A binder for this site has to cover greasy side chains while accommodating the charged ones beside them. The target, a ribosomal RNA small subunit methyltransferase from Streptococcus, presents a helix and neighbouring strands where isoleucine, leucine and phenylalanine lie among lysines, a histidine and a glutamate. Burying the first group is generally favorable, but burying a charge without a partner is costly.

The target sequence: MVDYGSQVLLNSLEFNQGETLLDLGCGYGPLGISLAKVQGIKPTMVDINNRAIDLAKQNANKNGVDADIYQSNIYEKVTGTFDHVISNPPIRAGKQVVHAIISESINYLNVGGDLTIVIQKNKVPQVQKRKWKKFSEMLRF

The starting nanobody, numbered sequentially along its chain: QVQLVETGGGLVQPGGSLRLSCTASGFIDSTDILTWYRQAPGKQRELVAVILSDGSYINYTDSVRGRFTISRDNTKNMVYLQMNSLKPEDTAVYYCNVLLTDSWGQGTQVTVSS

At the outset, the binder's CDR1 loop pairs Asp29 and Asp32 with target Lys95. CDR2 lies against the target's His99, Ile102 and Phe141, while CDR3 reaches its Val98, Ile119 and Leu139. All the structures and binding verdicts here come from prediction, and none from experiment. Each mutant is built on, and compared with, the best design so far, called the template.

## Leu100Ile

Leu100Ile, in CDR3, makes the nanobody less likely to bind, by the model. The leucine rests against target Gly94, Lys95, Val98 and Ile119, whereas the mutant has no reliable placement. Isoleucine is just as greasy but branches closer to the backbone, so shape may be the problem.

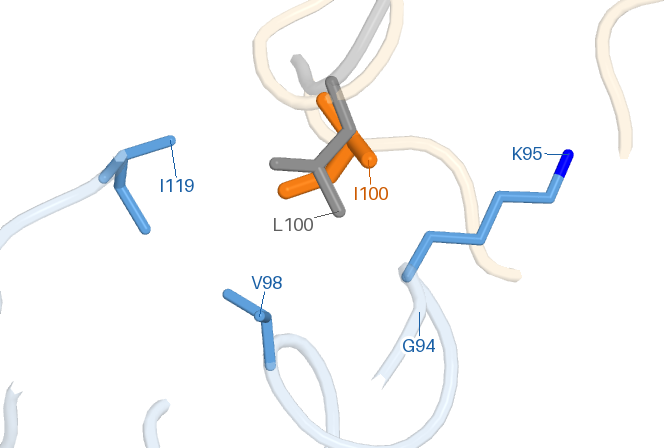
Leu100Ile beside target Gly94, Lys95, Val98 and Ile119, with the old side chain gray, the new one orange and target residues blue. Dashes in these pictures mark polar contacts in a single prediction; a bond that most other predictions lack is treated as absent in the text.

## Thr31Tyr, Ser56Thr and Leu99Phe

Together, Thr31Tyr, Ser56Thr and Leu99Phe are predicted to be advantageous, and this mutant becomes the template. In CDR1, Tyr31 extends the threonine's contact with target Gln96 to Lys95 and His99. In CDR3, Phe99 keeps target Leu139 and adds Val98, Ile119 and Glu137. Thr56 in CDR2, like the serine, only grazes the helix.

The binder also shifts, bringing its Asp102 into a salt bridge with target Lys121. The broader reach of the rings plausibly helps, though no single mutation can take the credit.

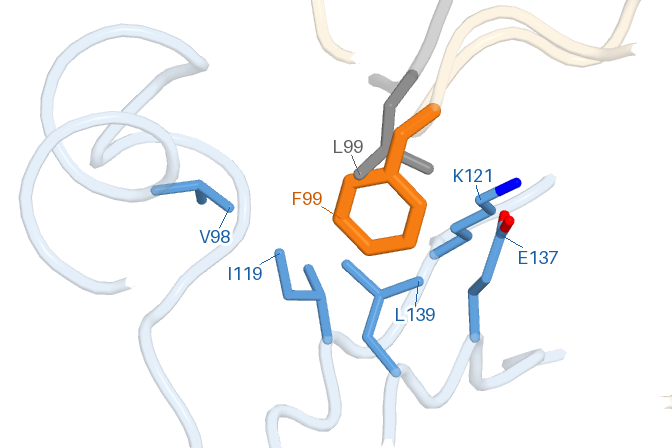
Leu99Phe with target Val98, Ile119, Lys121, Glu137 and Leu139.

## Asp54Thr

The model rates Asp54Thr, in CDR2, as severely damaging. The aspartate hydrogen-bonds to target His99, and with threonine no dependable complex emerges. A neutral, branched side chain may be a poorer partner for the histidine ring.

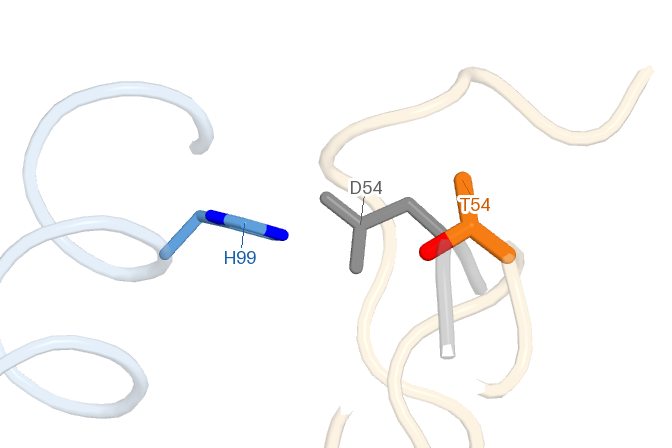
Asp54Thr near target His99, overlaid on the template's pose.

## Asn97Lys

With Asn97Lys in CDR3, binding becomes more likely in the model, and the mutation is carried forward. Asparagine hardly reaches target Glu137, but the longer, positive lysine lies against it and forms a salt bridge, a likely source of the gain.

The pose moves too. Binder Asp29 switches from target Lys95 to Lys121, and binder Tyr31 trades the target's Gln96 and His99 side-chain packing for Gly94 and Val98.

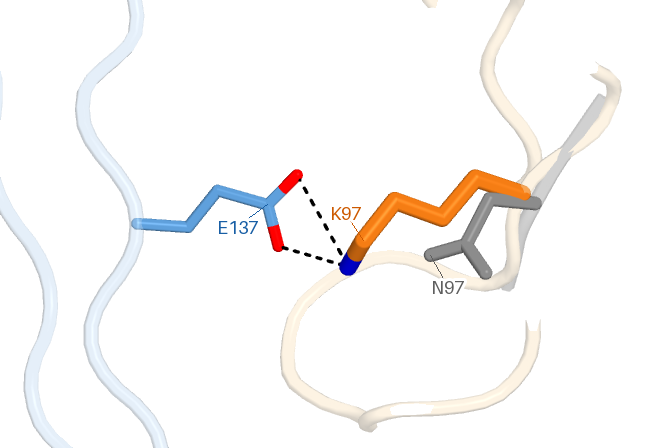
Asn97Lys and target Glu137, with the old binder laid onto the new pose.

## Val50Met

Val50Met, in CDR2, leaves the nanobody much less likely to bind, by the model. Valine touches target Phe141, while methionine meets Leu139 instead. Binder Leu47 loses its own contact with Leu139, and binder Lys97 stops packing against target Glu137. In this setting, the longer chain seems to disturb its neighbours.

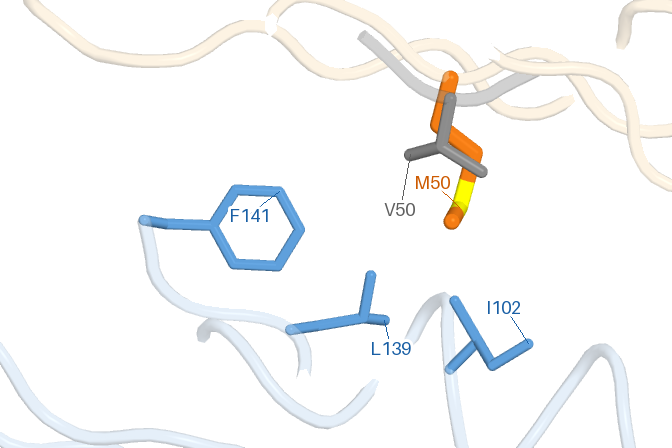
Val50Met among target Ile102, Leu139 and Phe141.

## Phe99Tyr

Phe99Tyr is predicted to be strongly damaging. In the template, the binder's phenylalanine sits against target Ile102, Glu137 and Leu139, but the tyrosine mutant cannot be placed with confidence. Its added hydroxyl may lack room or a partner in these largely greasy surroundings.

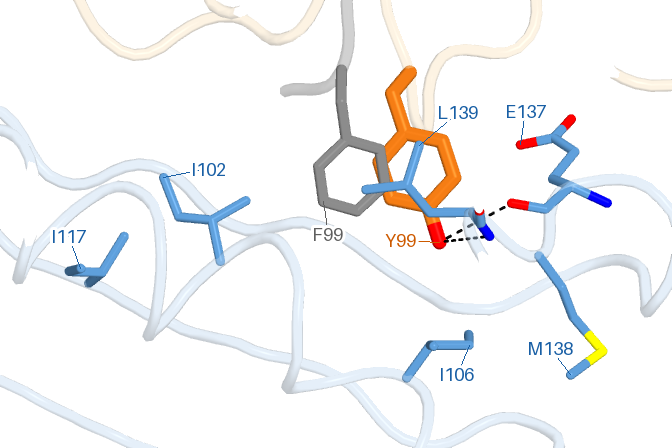
Phe99Tyr with target Ile102, Ile117, Glu137 and Leu139.

## Asp29Asn, Tyr31Met, Tyr57Phe and Thr101Val

Combining Asp29Asn, Tyr31Met, Tyr57Phe and Thr101Val sharply lowers the predicted chance of binding. Neutral Asn29 gives up the salt bridge to target Lys121. Met31 lies along target Lys95, Gln96 and His99, without the tyrosine's reach to Ile119 or its backbone hydrogen bond to His99. Phe57 gains target Phe141, and Val101 stays peripheral.

As the binder shifts, its framework Tyr37 also loses a hydrogen bond to target Glu137. The lost polar contacts may outweigh the new ones.

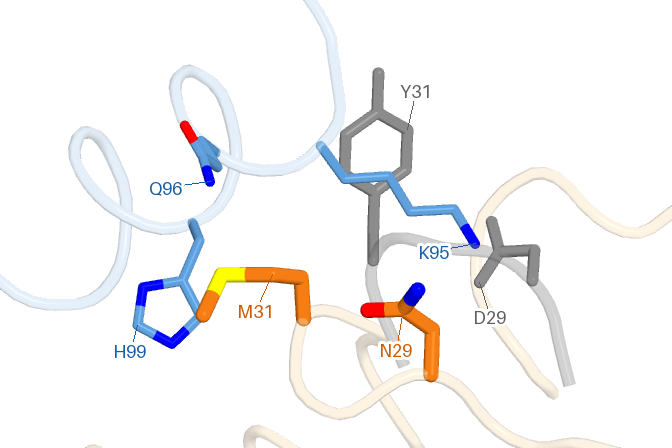
Tyr31Met and Asp29Asn by target Lys95, Gln96 and His99, with the old binder laid onto the new pose.

## Leu52Ser, Lys97Pro, Leu100Tyr and Asp102Thr

Leu52Ser, Lys97Pro, Leu100Tyr and Asp102Thr are highly damaging as a set, by the model, and leave the docking uncertain. Proline removes the charge that pairs with target Glu137, and serine shrinks the cover over target His99. The replaced Leu100 and Asp102 touch the target's Ile119 and Phe135, respectively. The blame cannot be apportioned.

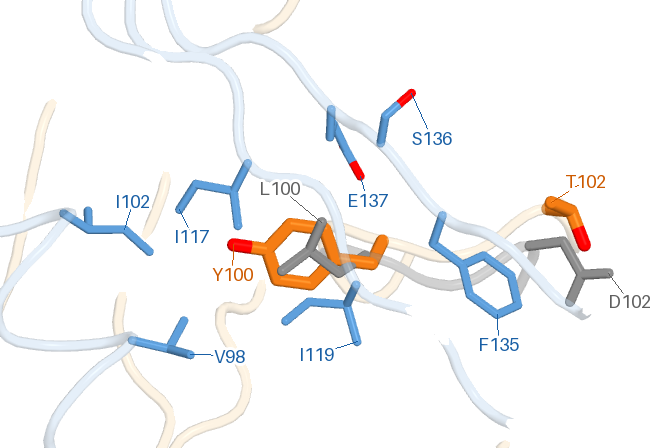
Leu100Tyr and Asp102Thr overlaid on the template's pose, near target Ile117, Ile119, Phe135 and Glu137.

## Ile33Leu, Leu52Ile and Asp102Glu

A mutant carrying Ile33Leu, Leu52Ile and Asp102Glu is far less likely to bind in the model. In the template, binder Ile33 and Leu52 both press on target His99, and binder Asp102 meets target Phe135. The replacements preserve chemical character, yet no convincing pose survives, which suggests sensitivity to branching or length.

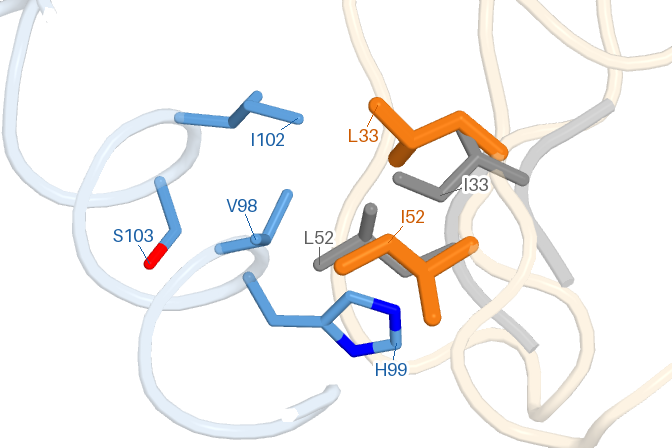
Ile33Leu and Leu52Ile overlaid on the template's pose, beside target Val98, His99, Ile102 and Ser103.

## Phe99His

Predicted binding suffers badly with Phe99His, and the model settles on no clear arrangement. A smaller, polar ring is probably a poor substitute for phenylalanine against target Ile102 and Leu139.

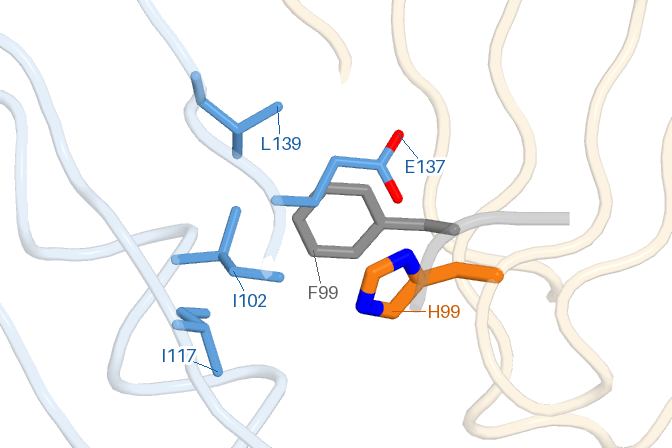
Phe99His overlaid on the template's pose, with target Ile102, Ile117, Glu137 and Leu139.

## Asp29His, Ser30Val, Tyr31Ile and Tyr57Pro

Asp29His, Ser30Val, Tyr31Ile and Tyr57Pro are jointly predicted to be very damaging. The mutant, whose position is unresolved, lacks the acid that pairs with target Lys121 and the rings that cover target Val98 and Ile102. Binder Ser30 only brushes the target to begin with, so the other losses seem likelier causes.

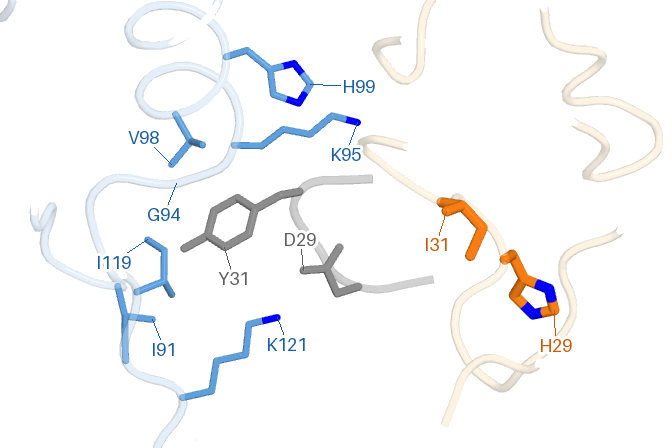
Tyr31Ile and Asp29His overlaid on the template's pose, near target Lys95, Val98, His99 and Lys121.

## Tyr31Phe

Tyr31Phe makes binding much less likely, by the model. The tyrosine spans target Gly94, Lys95, Val98 and Ile119, with a backbone hydrogen bond to His99. Phenylalanine retains only Lys95. Since just a hydroxyl is removed, that group may help seat the ring, though the contacts do not establish how.

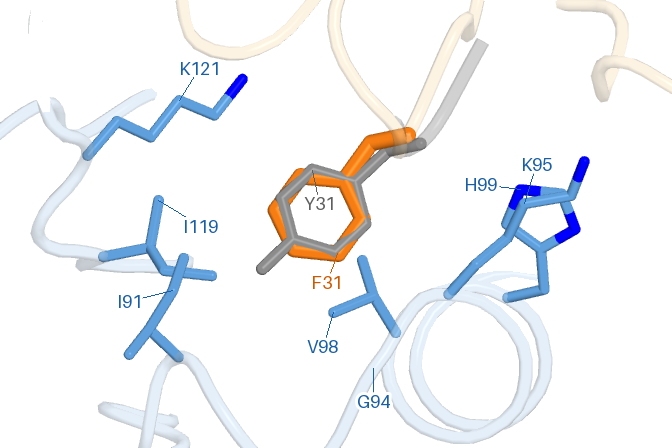
Tyr31Phe with target Gly94, Lys95, Val98, His99 and Ile119.

## Phe99Trp

For Phe99Trp, the prediction is again severe damage, with no trustworthy pose. Tryptophan may be too bulky for the space beside target Ile102 and Leu139. Neither larger nor more polar rings have matched phenylalanine here.

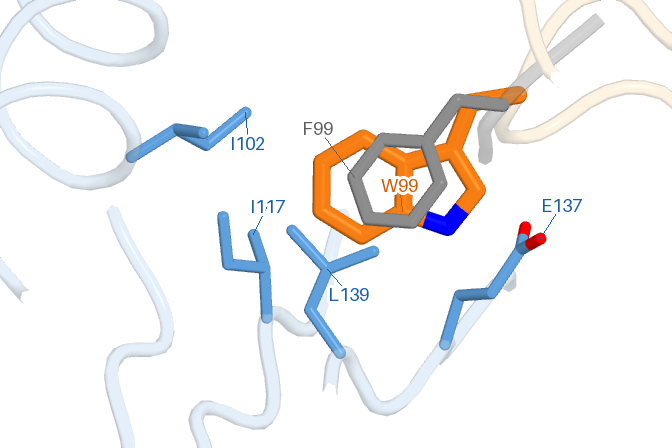
Phe99Trp overlaid on the template's pose, among target Ile102, Ile117, Glu137 and Leu139.

## Tyr31Asp, Leu52Gly and Leu100Phe

The modelled prospect of binding drops steeply with Tyr31Asp, Leu52Gly and Leu100Phe, and the complex is poorly defined. Aspartate and glycine remove bulk that covers the target's helix. Phenylalanine replaces a leucine nestled against target Ile117, Ile119 and Ser136. Any of these could be responsible.

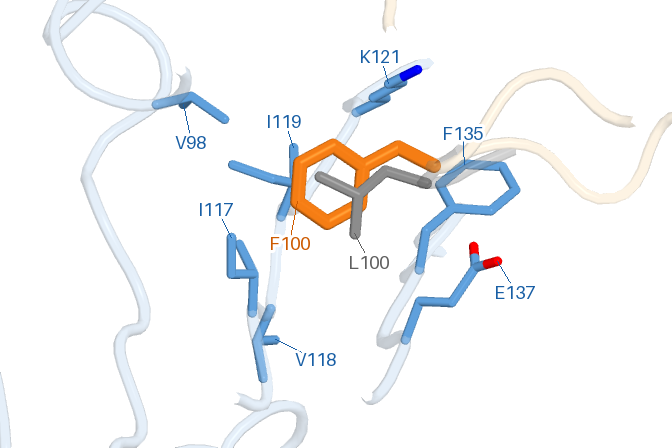
Leu100Phe overlaid on the template's pose, near target Ile117, Ile119, Lys121 and Glu137.

## Thr101Trp

Thr101Trp, in CDR3, is heavily damaging in the prediction. Threonine only skims target Lys121, Phe135 and Glu137, yet the mutant finds no reliable pose. Those light contacts do not explain the loss, though a large ring might crowd the loop.

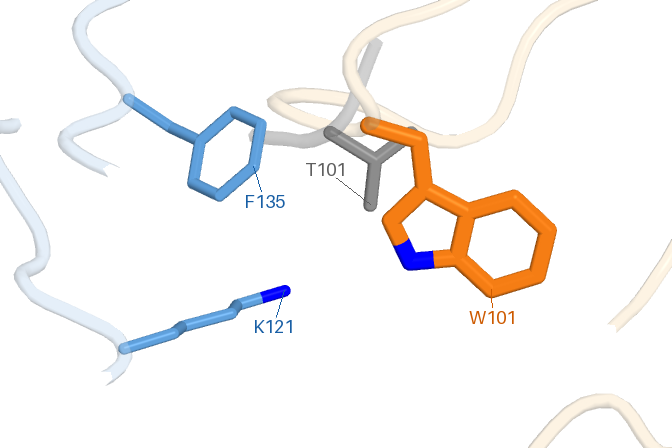
Thr101Trp overlaid on the template's pose, by target Lys121 and Phe135.

## Val50Met, Ile58Glu, Lys97Asn and Leu100Tyr

Val50Met, Ile58Glu, Lys97Asn and Leu100Tyr together make the nanobody more likely to bind, by the model, and form the new template. Met50 keeps the valine's contact with target Phe141. Tyr100 lies against target Lys95 and Ile119, giving up the leucine's Ile117 and Ser136 contacts. Restoring Asn97 removes the salt bridge to target Glu137, and neither it nor Glu58 touches the target consistently.

The pose shifts, returning binder Asp29 to target Lys95 and binder Tyr31 to target Gln96 and His99. Val50Met was damaging alone and Leu100Tyr belonged to a damaging set, so their effects probably depend on their neighbours and the pose.

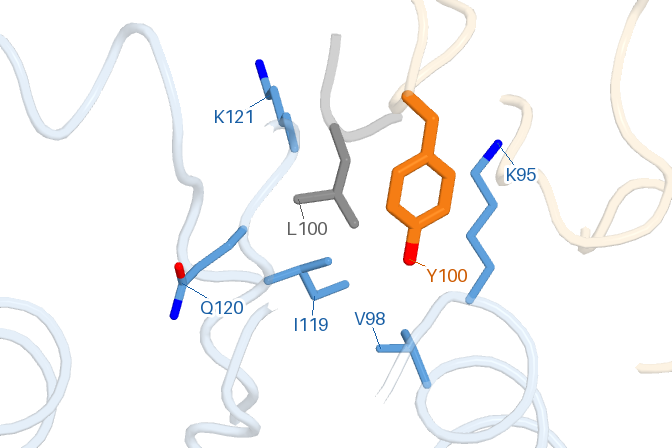
Leu100Tyr with target Lys95, Val98, Ile119 and Lys121, and the old binder laid onto the new pose.

## Tyr31Phe, Asp54Ser, Phe99Thr and Tyr100Phe

Tyr31Phe, Asp54Ser, Phe99Thr and Tyr100Phe add up to a mutant predicted to be much less likely to bind. Phe31 and Phe100 keep the tyrosines' packing partners, and Phe100 adds target Val98. Ser54 still hydrogen-bonds to target His99 but no longer packs against it, while binder Thr56 loses its bond to that histidine. Thr99 retains only target Ile119, dropping Lys121 and Glu137. Thinner coverage may explain the decline, but no mutation is isolated.

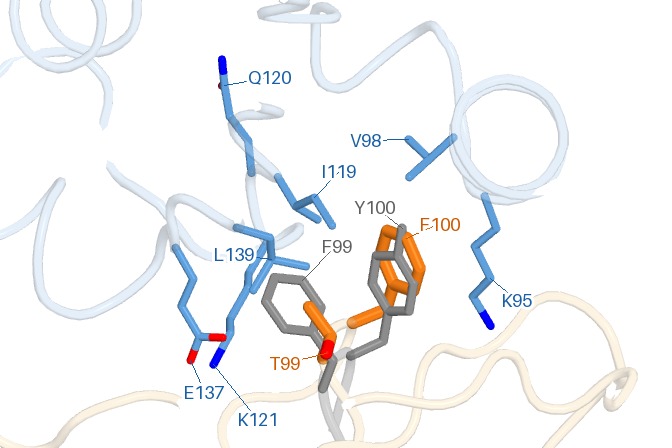
Tyr100Phe and Phe99Thr with target Lys95, Val98, Ile119, Lys121 and Glu137.

## What the site asks for

The best design overall carries Thr31Tyr, Val50Met, Ser56Thr, Ile58Glu, Leu99Phe and Leu100Tyr. It has a confidently modelled interface and is predicted to be far more likely to bind than the starting nanobody.

Its sequence: QVQLVETGGGLVQPGGSLRLSCTASGFIDSYDILTWYRQAPGKQRELVAMILSDGTYENYTDSVRGRFTISRDNTKNMVYLQMNSLKPEDTAVYYCNVFYTDSWGQGTQVTVSS

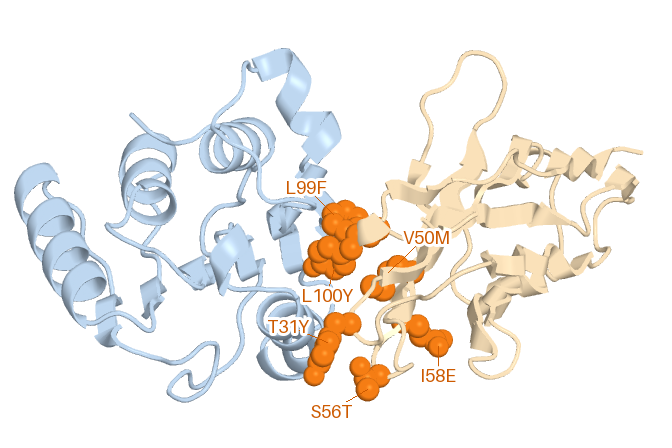
The final complex, with the target pale blue, the binder pale orange and side chains that differ from the start as orange spheres.

Along the target's helix, the predictions favor broad packing with polar anchors. Binder Tyr31 covers Lys95, Gln96 and His99, while the binder's Leu52 and Tyr57 cover Ile102 and Ser103. Target His99 hydrogen-bonds with binder Asp54 and Thr56.

Across the strands, they favor phenylalanine at binder position 99, with binder Tyr100 alongside on target Ile119 and binder Met50 on target Phe141. The binder's acids, Asp29 and Asp102, answer target Lys95 and Lys121, and its Tyr37 hydrogen-bonds to target Glu137. Lysine at binder position 97 helps in one setting but is dispensable in another.

In the templates tried, the predictions argue against other rings at binder position 99, removing Tyr31's hydroxyl, threonine at 54, isoleucine at 100 and tryptophan at 101. Met50 is favored only in combination, so it is best judged together with the mutations that accompany it.